The binder, a nanobody, covers a surface of 4-oxalocrotonate tautomerase from Micrococcaceae where a helix lies beside β-strands and loops. Acidic side chains sit among hydrophobic ones here, offering both hydrogen-bond partners and nonpolar surface.

Target sequence: MQILTEIRVNQPTEIDEKLEAAVRAAHEDARTKGKHGVLVIRRSFEHYSVLLSPDVPFGQTYERDQAMRN

Starting binder sequence: EVQLLESGGGEVQPGGSLRLSCAASGFSGGFNIYHWYRQAPGKQREWVSTIIGDNGTYYAESVKGRFTISRDNAKNTLYLQMSSLRAEDTAVYYCARLQYGPVAETVWGQGTLVTVKP

Co-folded model of the target and the binder:
Amino acid sequence: MQILTEIRVNQPTEIDEKLEAAVRAAHEDARTKGKHGVLVIRRSFEHYSVLLSPDVPFGQTYERDQAMRN
Amino acid sequence: EVQLLESGGGEVQPGGSLRLSCAASGFSGGFNIYHWYRQAPGKQREWVSTIIGDNGTYYAESVKGRFTISRDNAKNTLYLQMSSLRAEDTAVYYCARLQYGPVAETVWGQGTLVTVKP
């Protein structure tokens, strides 16, 4: 897995905009690899990681919510 | 097809209460993050409230203590309980939710009008 972007927000209104931009950029980067999809991990309310993962089908975006584990 | 549908708007006196609903269908992903926004005539859209997961609720300062956001997962329905309504709360209220496609995008409902009459 390769982390492309770490997103930190100060307020909830920033979440959608920042995720939209980061996921779009990750899909553009994945086009050079052809077999990795995008994984978005919620680390906490304020912290998200966007990465390329071979476990996600190309062209798709999956999510993992780590904030709910504790 | 993803869809958000707001309801519950109407006319109310100052100090009154309304409960808005937002029925969601067709969504997957997005960490179950839902927002309420509102737009008064001639003004820019304004954030009102956000719910994240099971217990993360957030409010704009102008509505704290008067509005409560909640969700019923069995019905896939988002709520906004509004009380102590004021004239400045008059607006079209929209629900919004992030969804994934080839890119992440925010989906908006069509809105429900709340009018607080003097």
């Amino acid at each position: 897995m390769q982390i492309l972007t770490e997103i930190r927000v100060n307020q909830p209104t920033e979440i959608d905009e920042k995720l939209e931009a980061a996921v779009r950029a990750a899909h553009e980067d994945a086009r050079t690899k052809g077999k990795h999809g995008v994984l978005v991990i919620r680390r906490s309310f304020e912290h998200y990681s966007v990465l390329l993962s071979p476990d996600v089908p190309f062209g798709q975006t999956y999510e993992r919510d780590q904030a709910m584990r504790n | 097809e993803v869809q958000l549908l707001e309801s519950g708007g109407g006319e109310v006196q100052p100090g009154g209460s309304l409960r808005l609903s937002c029925a969601a269908s067709g969504f997957s992903g997005g960490f179950n993050i839902y927002h309420w926004y509102r737009q008064a005539p001639g003004k820019q859209r304004e954030w009102v409230s956000t719910i994240i997961g099971d217990n993360g609720t957030y409010y704009a300062e102008s509505v704290k203590g008067r509005f409560t956001i909640s969700r019923d997962n069995a019905k896939n329905t988002l709520y906004l309980q509004m009380s102590s309504l004021r004239a400045e709360d008059t607006a079209v209220y929209y629900c919004a939710r992030l969804q994934y496609g080839p890119v992440a995008e925010t989906v908006w409902g069509q809105g429900t009008l709340v009018t607080v009459k003097p």

Nothing here is measured in the lab: all structures and binding outcomes are computed predictions. Numbering runs sequentially along each chain, not by an antibody scheme. Target residues are labelled as such, and all others belong to the binder.

At the start, F31 in CDR1, the first binding loop, lies across target strand residues V40, R42, Y48, E63 and D65. CDR2 meets target P12 and F45, while CDR3 reaches from target D16, E20 and V23 on the helix to target T61 and E63. This design is the first running best.

## Variant 1: H35K

Looking at H35K, the predicted binding verdict is unfavorable. H35 in CDR1 rests against target D16 and hydrogen-bonds to it. Lysine might seem a natural partner for that acid, but the variant has no reliable pose from which to read a cause. H35 stays.

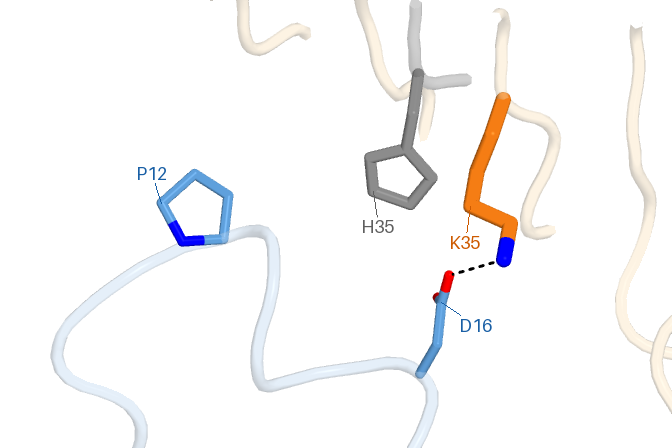
H35K near target P12 and D16, with the old side chain gray, the new one orange and target residues blue. Throughout, dashed lines are the polar contacts of just the one model drawn; the text goes by what most predictions agree on, which may be fewer bonds.

## Variant 2: Y100F and E105N

With the running best as the baseline, Y100F with E105N raises predicted affinity. Without its hydroxyl, the CDR3 ring keeps target T61 and E63 and adds target V40, plausibly suiting a partly nonpolar patch. Position 105 only grazes target E20, before and after. Neither mutation can be credited alone, and both carry forward.

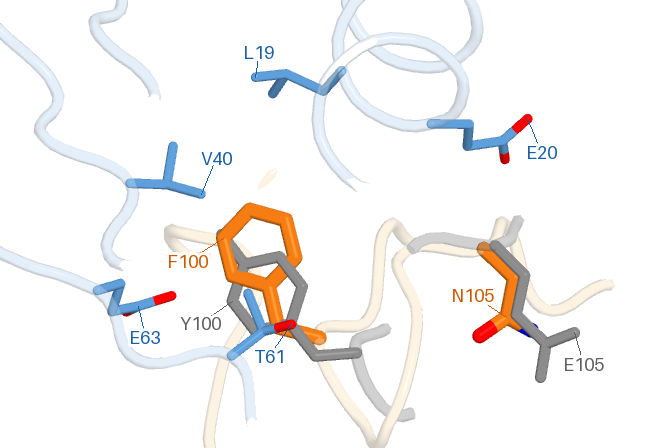
Y100F and E105N with target E20, V40, T61 and E63.

## Variant 3: F31T and F100Y

Here is how the F31T and F100Y variant fares: it is predicted to bind worse. Threonine trades the broad strand coverage of F31 for a faint touch on target E63, and G30 loses its backbone hydrogen bond there. Y100 keeps the partners of F100, which points to the missing ring at 31 as the likelier cause. Neither mutation is kept.

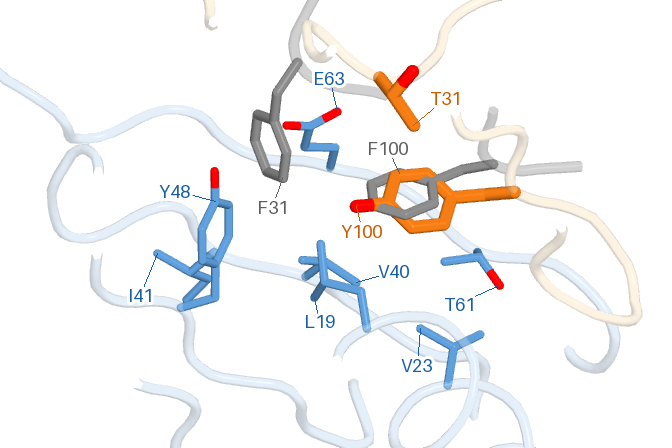
F31T and F100Y with target V40, Y48, T61 and E63.

## Variant 4: N105A

The binder receives N105A, and the predicted outcome for binding is no change. Both side chains merely brush target E20, so the amide seems to contribute little. The running best keeps N105.

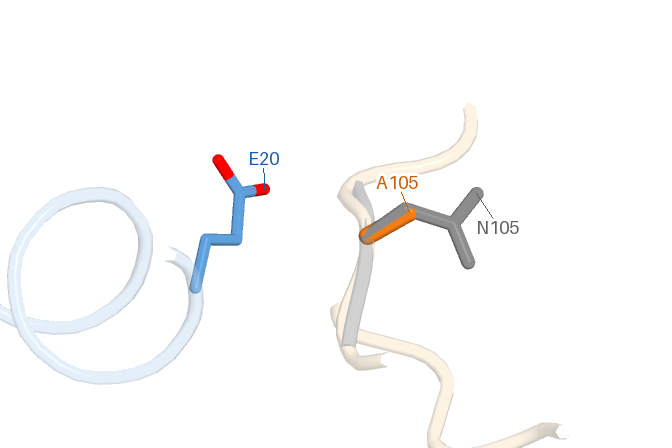
N105A beside target E20.

## Variant 5: F31G and I52F

For F31G with I52F, the computed verdict is strongly unfavorable. Glycine removes the ring that covers the target strands, while phenylalanine enlarges a CDR2 residue that sat against target F45. Either could do harm, and no dependable pose emerges to separate them. Both are dropped.

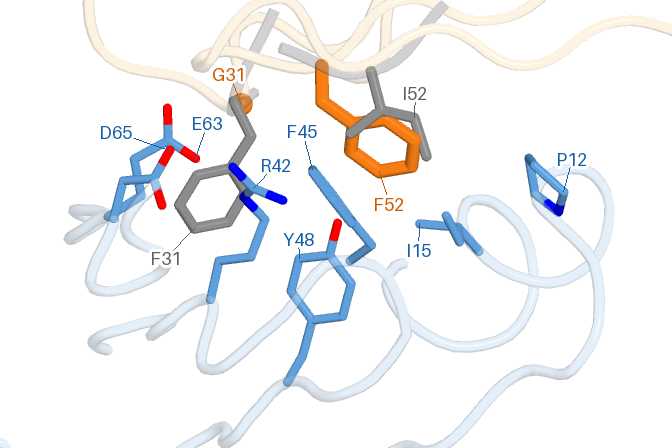
F31G and I52F with target R42, F45, Y48 and E63.

## Variant 6: I33L and T106K

Against the running best, I33L with T106K raises modelled affinity. In CDR1, L33 settles onto target I15, which I33 hardly reached. In CDR3, K106 gives up threonine's side-chain hydrogen bonds to target D16 and E20, but lies against the former and keeps its backbone bond to the latter. Better hydrophobic fit or a positive charge near two acids could explain the gain. Both carry forward.

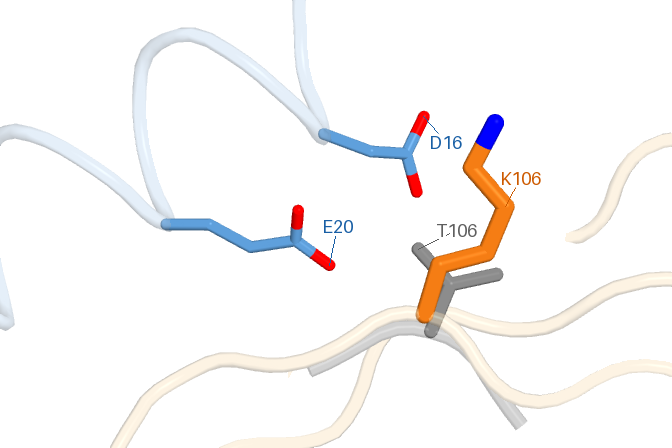
T106K with target D16 and E20.

## Variant 7: L33M

As for the L33M variant, it is expected to bind worse. Methionine still meets target I15, though P102 loses a backbone hydrogen bond to target T61. The local contacts do not explain the decline; perhaps the more flexible chain fits less snugly. L33 stays.

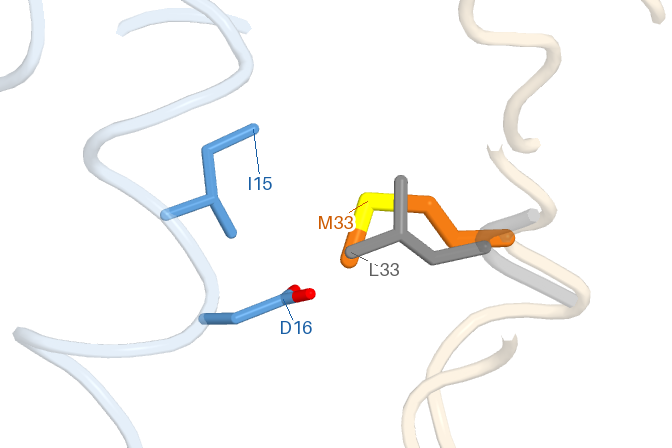
L33M with target I15 and D16.

## Variant 8: G30K and F31I

Two mutations are made, G30K and F31I, and predicted binding declines. Both positions keep their backbone hydrogen bonds to target E63. Isoleucine covers much of the same strand surface but misses target Y48, hinting that an aromatic ring fits better, although K30 may share the blame. Neither is kept.

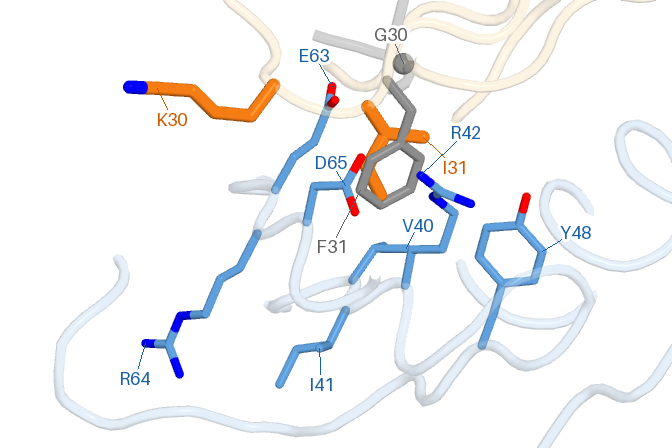
G30K and F31I with target V40, R42, Y48 and E63.

## Variant 9: G30R and I52W

Looking at G30R with I52W, the predicted verdict is strongly unfavorable. Position 30 loses its backbone bond to target E63, position 52 moves from target R42 to target F45, and the binder shifts. The original fit may have no room for this added bulk. The running best stands.

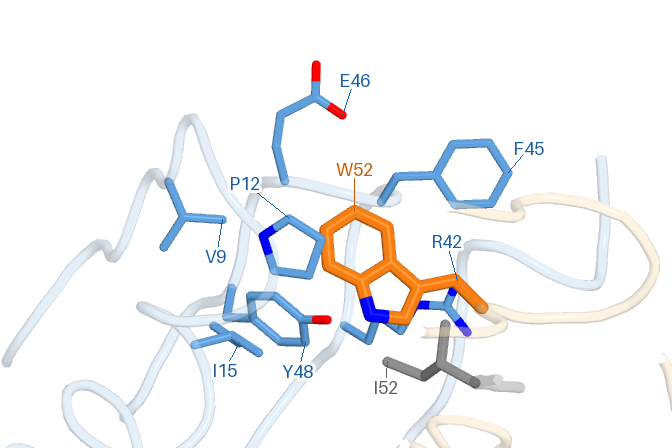
I52W with target P12, R42, F45 and Y48.

## Variant 10: N105R

Relative to the running best, N105R keeps predicted affinity at baseline. Despite its charge, arginine only skims target E20, as asparagine does, and forms no salt bridge. A nearby opposite charge is apparently not enough, and N105 stays.

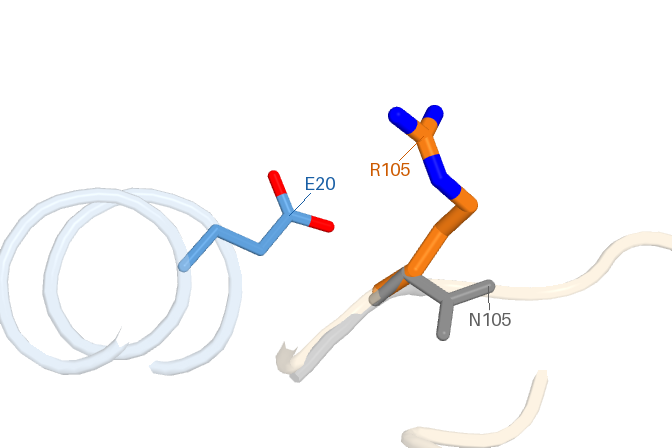
N105R beside target E20.

## Variant 11: F31L and K106T

Here is the prediction for F31L with K106T: it binds worse. L31 loses contact with target V40 and the backbone bond to target E63. T106 regains its hydrogen bonds to target D16 and E20, but the positive charge is gone. Either loss could matter, and both mutations are dropped.

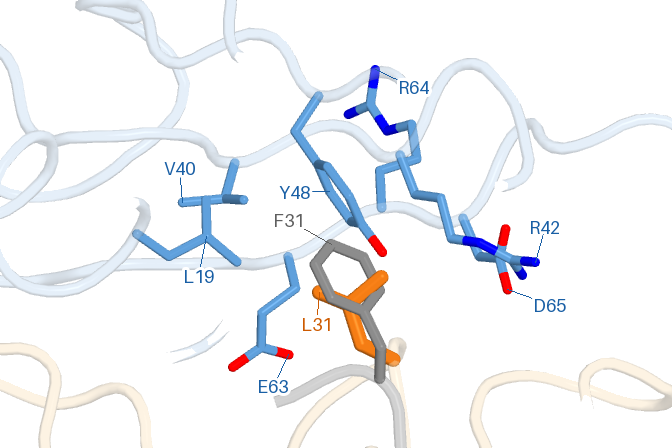
F31L with target V40, R42, Y48 and E63.

## Variant 12: Y58L and N105D

The binder takes Y58L and N105D, and the computed outcome is a large decline. In CDR2, L58 keeps target P12 and adds target F45, but T50 loses target P12 and G30 loses its backbone bond. D105 still hardly meets target E20, yet brings a negative charge near it. Disturbed packing and repulsion are both plausible. Neither mutation is kept.

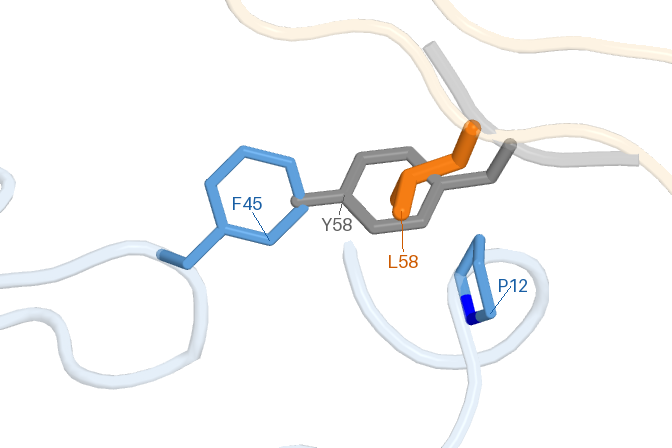
Y58L with target P12 and F45.

## Variant 13: L98F

For L98F, the predicted binding verdict is favorable. In the running best, L98 of CDR3 contacts only target D16, whereas F98 spans target D16, L19 and E20. F31 also gains target L19, and F100 gains target V23. Fuller packing along the helix seems to outweigh the backbone hydrogen bonds that P102 loses. F98 carries forward.

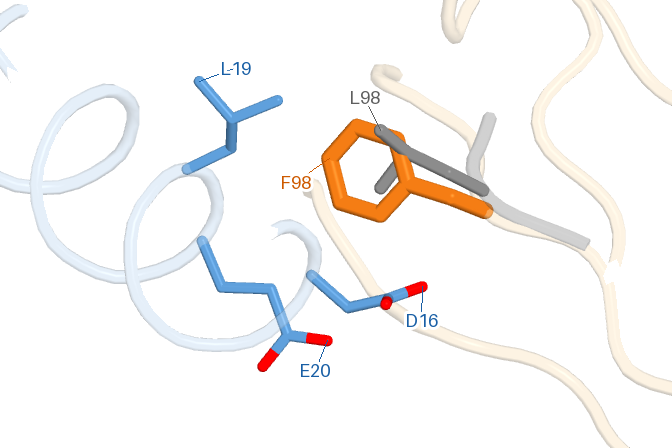
L98F with target D16, L19 and E20.

## Variant 14: N55W and K106R

With the running best as the baseline, N55W with K106R sharply lowers predicted affinity. N55 in CDR2 hydrogen-bonds to the backbone of target M68; tryptophan lies against that loop without the bond. R106 forms a salt bridge with target D16 but loses the backbone bond to target E20. The new contacts apparently fail to repay the lost ones, and both mutations are dropped.

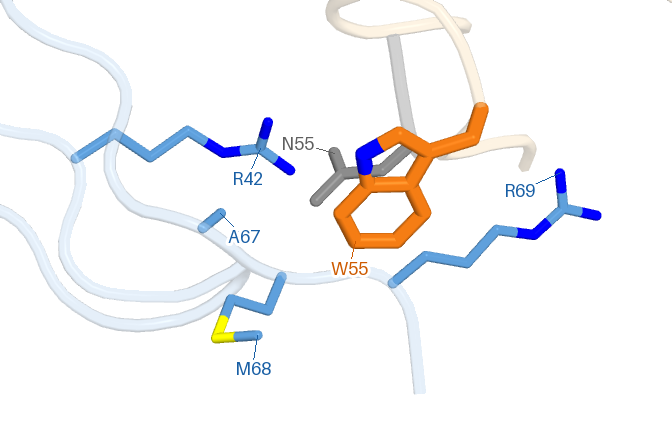
N55W with target M68 and R69.

## Variant 15: I52M and N55E

As for the I52M and N55E variant, it is modelled to bind worse. M52 leaves target R42 for target P12 and F45, while E55 lets go of target M68 and R69. This again suggests a role for the N55 hydrogen bond, without isolating it. The running best is unchanged.

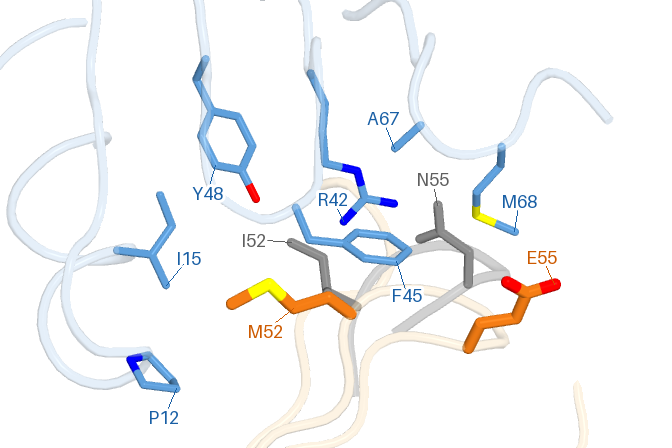
I52M and N55E with target P12, R42, F45 and M68.

## Variant 16: F31T and N105R

F31T and N105R are introduced, and predicted binding declines steeply. T31 retains only a trace of contact with target E63, and R105 has no stable partner. Since N105R alone is neutral in an earlier background, losing the F31 ring is the probable cause. Neither is kept.

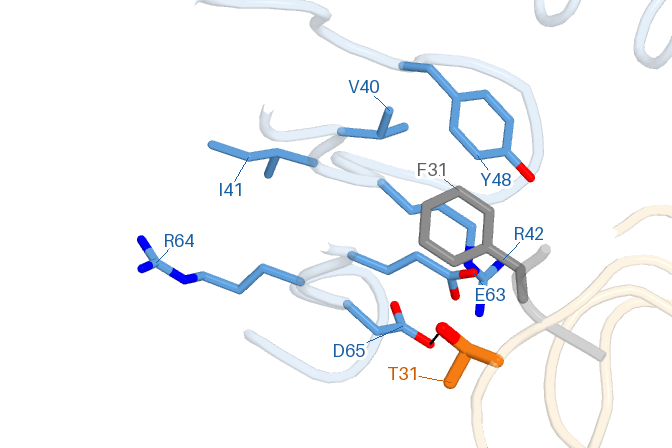
F31T with target V40, R42, Y48, E63 and D65.

## Variant 17: G30Q and F98G

Looking at G30Q with F98G, the computed verdict is strongly unfavorable. Q30 makes backbone bonds with target T61 and E63 and touches target Y62, but G98 gives up the packing on target D16, L19 and E20. Uncovering the helix is the likelier cost. Both are dropped.

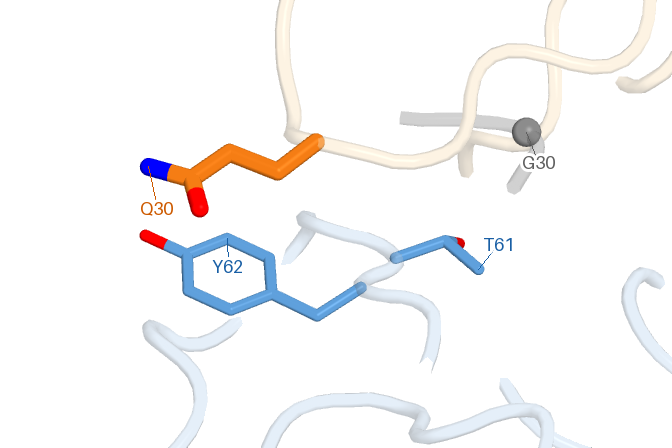
G30Q with target T61 and Y62, the old binder laid onto the new pose.

## Variant 18: G53I and N105K

Against the running best, G53I with N105K greatly lowers expected affinity. Neither position makes much contact before or after, but I52 swaps target R42 for target F45, and framework W47 loses target P12. Because position 105 tolerates arginine, a bulky residue at 53 distorting CDR2 is the more plausible reading. Neither is kept.

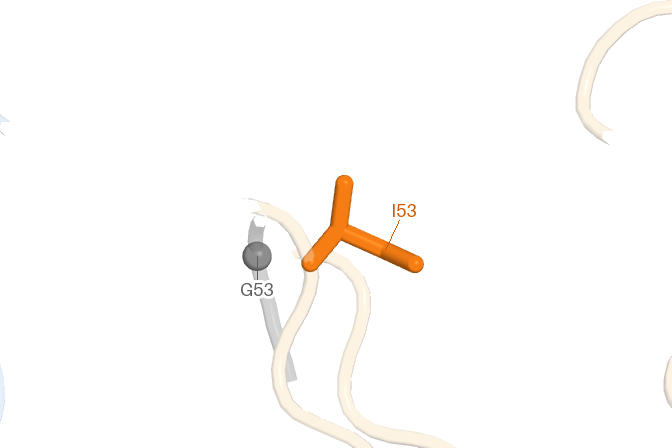
G53I, with the old binder laid onto the new pose.

## What this target wants

The overall best is variant 13, which carries I33L, L98F, Y100F, E105N and T106K. It is predicted to bind far better than the start, with moderate confidence in the modelled interface.

Final binder sequence: EVQLLESGGGEVQPGGSLRLSCAASGFSGGFNLYHWYRQAPGKQREWVSTIIGDNGTYYAESVKGRFTISRDNAKNTLYLQMSSLRAEDTAVYYCARFQFGPVANKVWGQGTLVTVKP

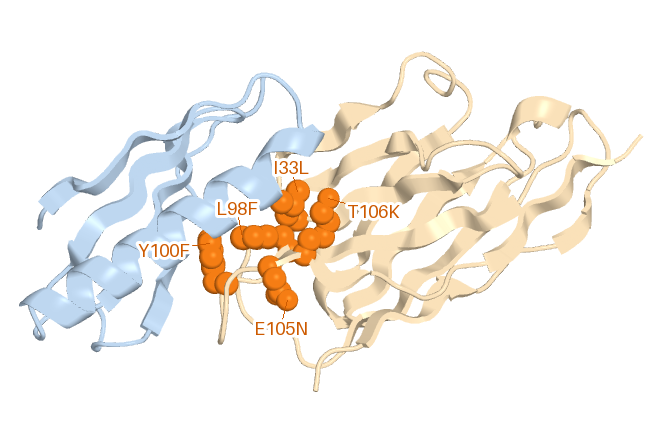
The final complex, with the target pale blue, the binder pale orange and side chains that differ from the start as orange spheres.

The predictions favor an aromatic core: F31 across the target strands, F98 on the helix and F100 bridging the two. Every variant that replaces F31 fares worse, though each also carries another mutation. Against target I15, leucine at 33 is preferred to methionine.

Around this core, they favor well-placed polar groups: H35 bonding to target D16, K106 beside target D16 and E20, and N55 bonding to the backbone of target M68. W47, T50 and Y58 cover target P12, and I52 rests on target R42. The evidence for positions 52, 55, 58, 100 and 106 comes only from paired mutations.

Position 105 accepts asparagine, alanine or arginine, though an acid there is suspect. The predictions argue against lysine at 35, against smaller side chains at 31 or 98 and, less certainly, against added bulk at 30, 52, 53 or 55.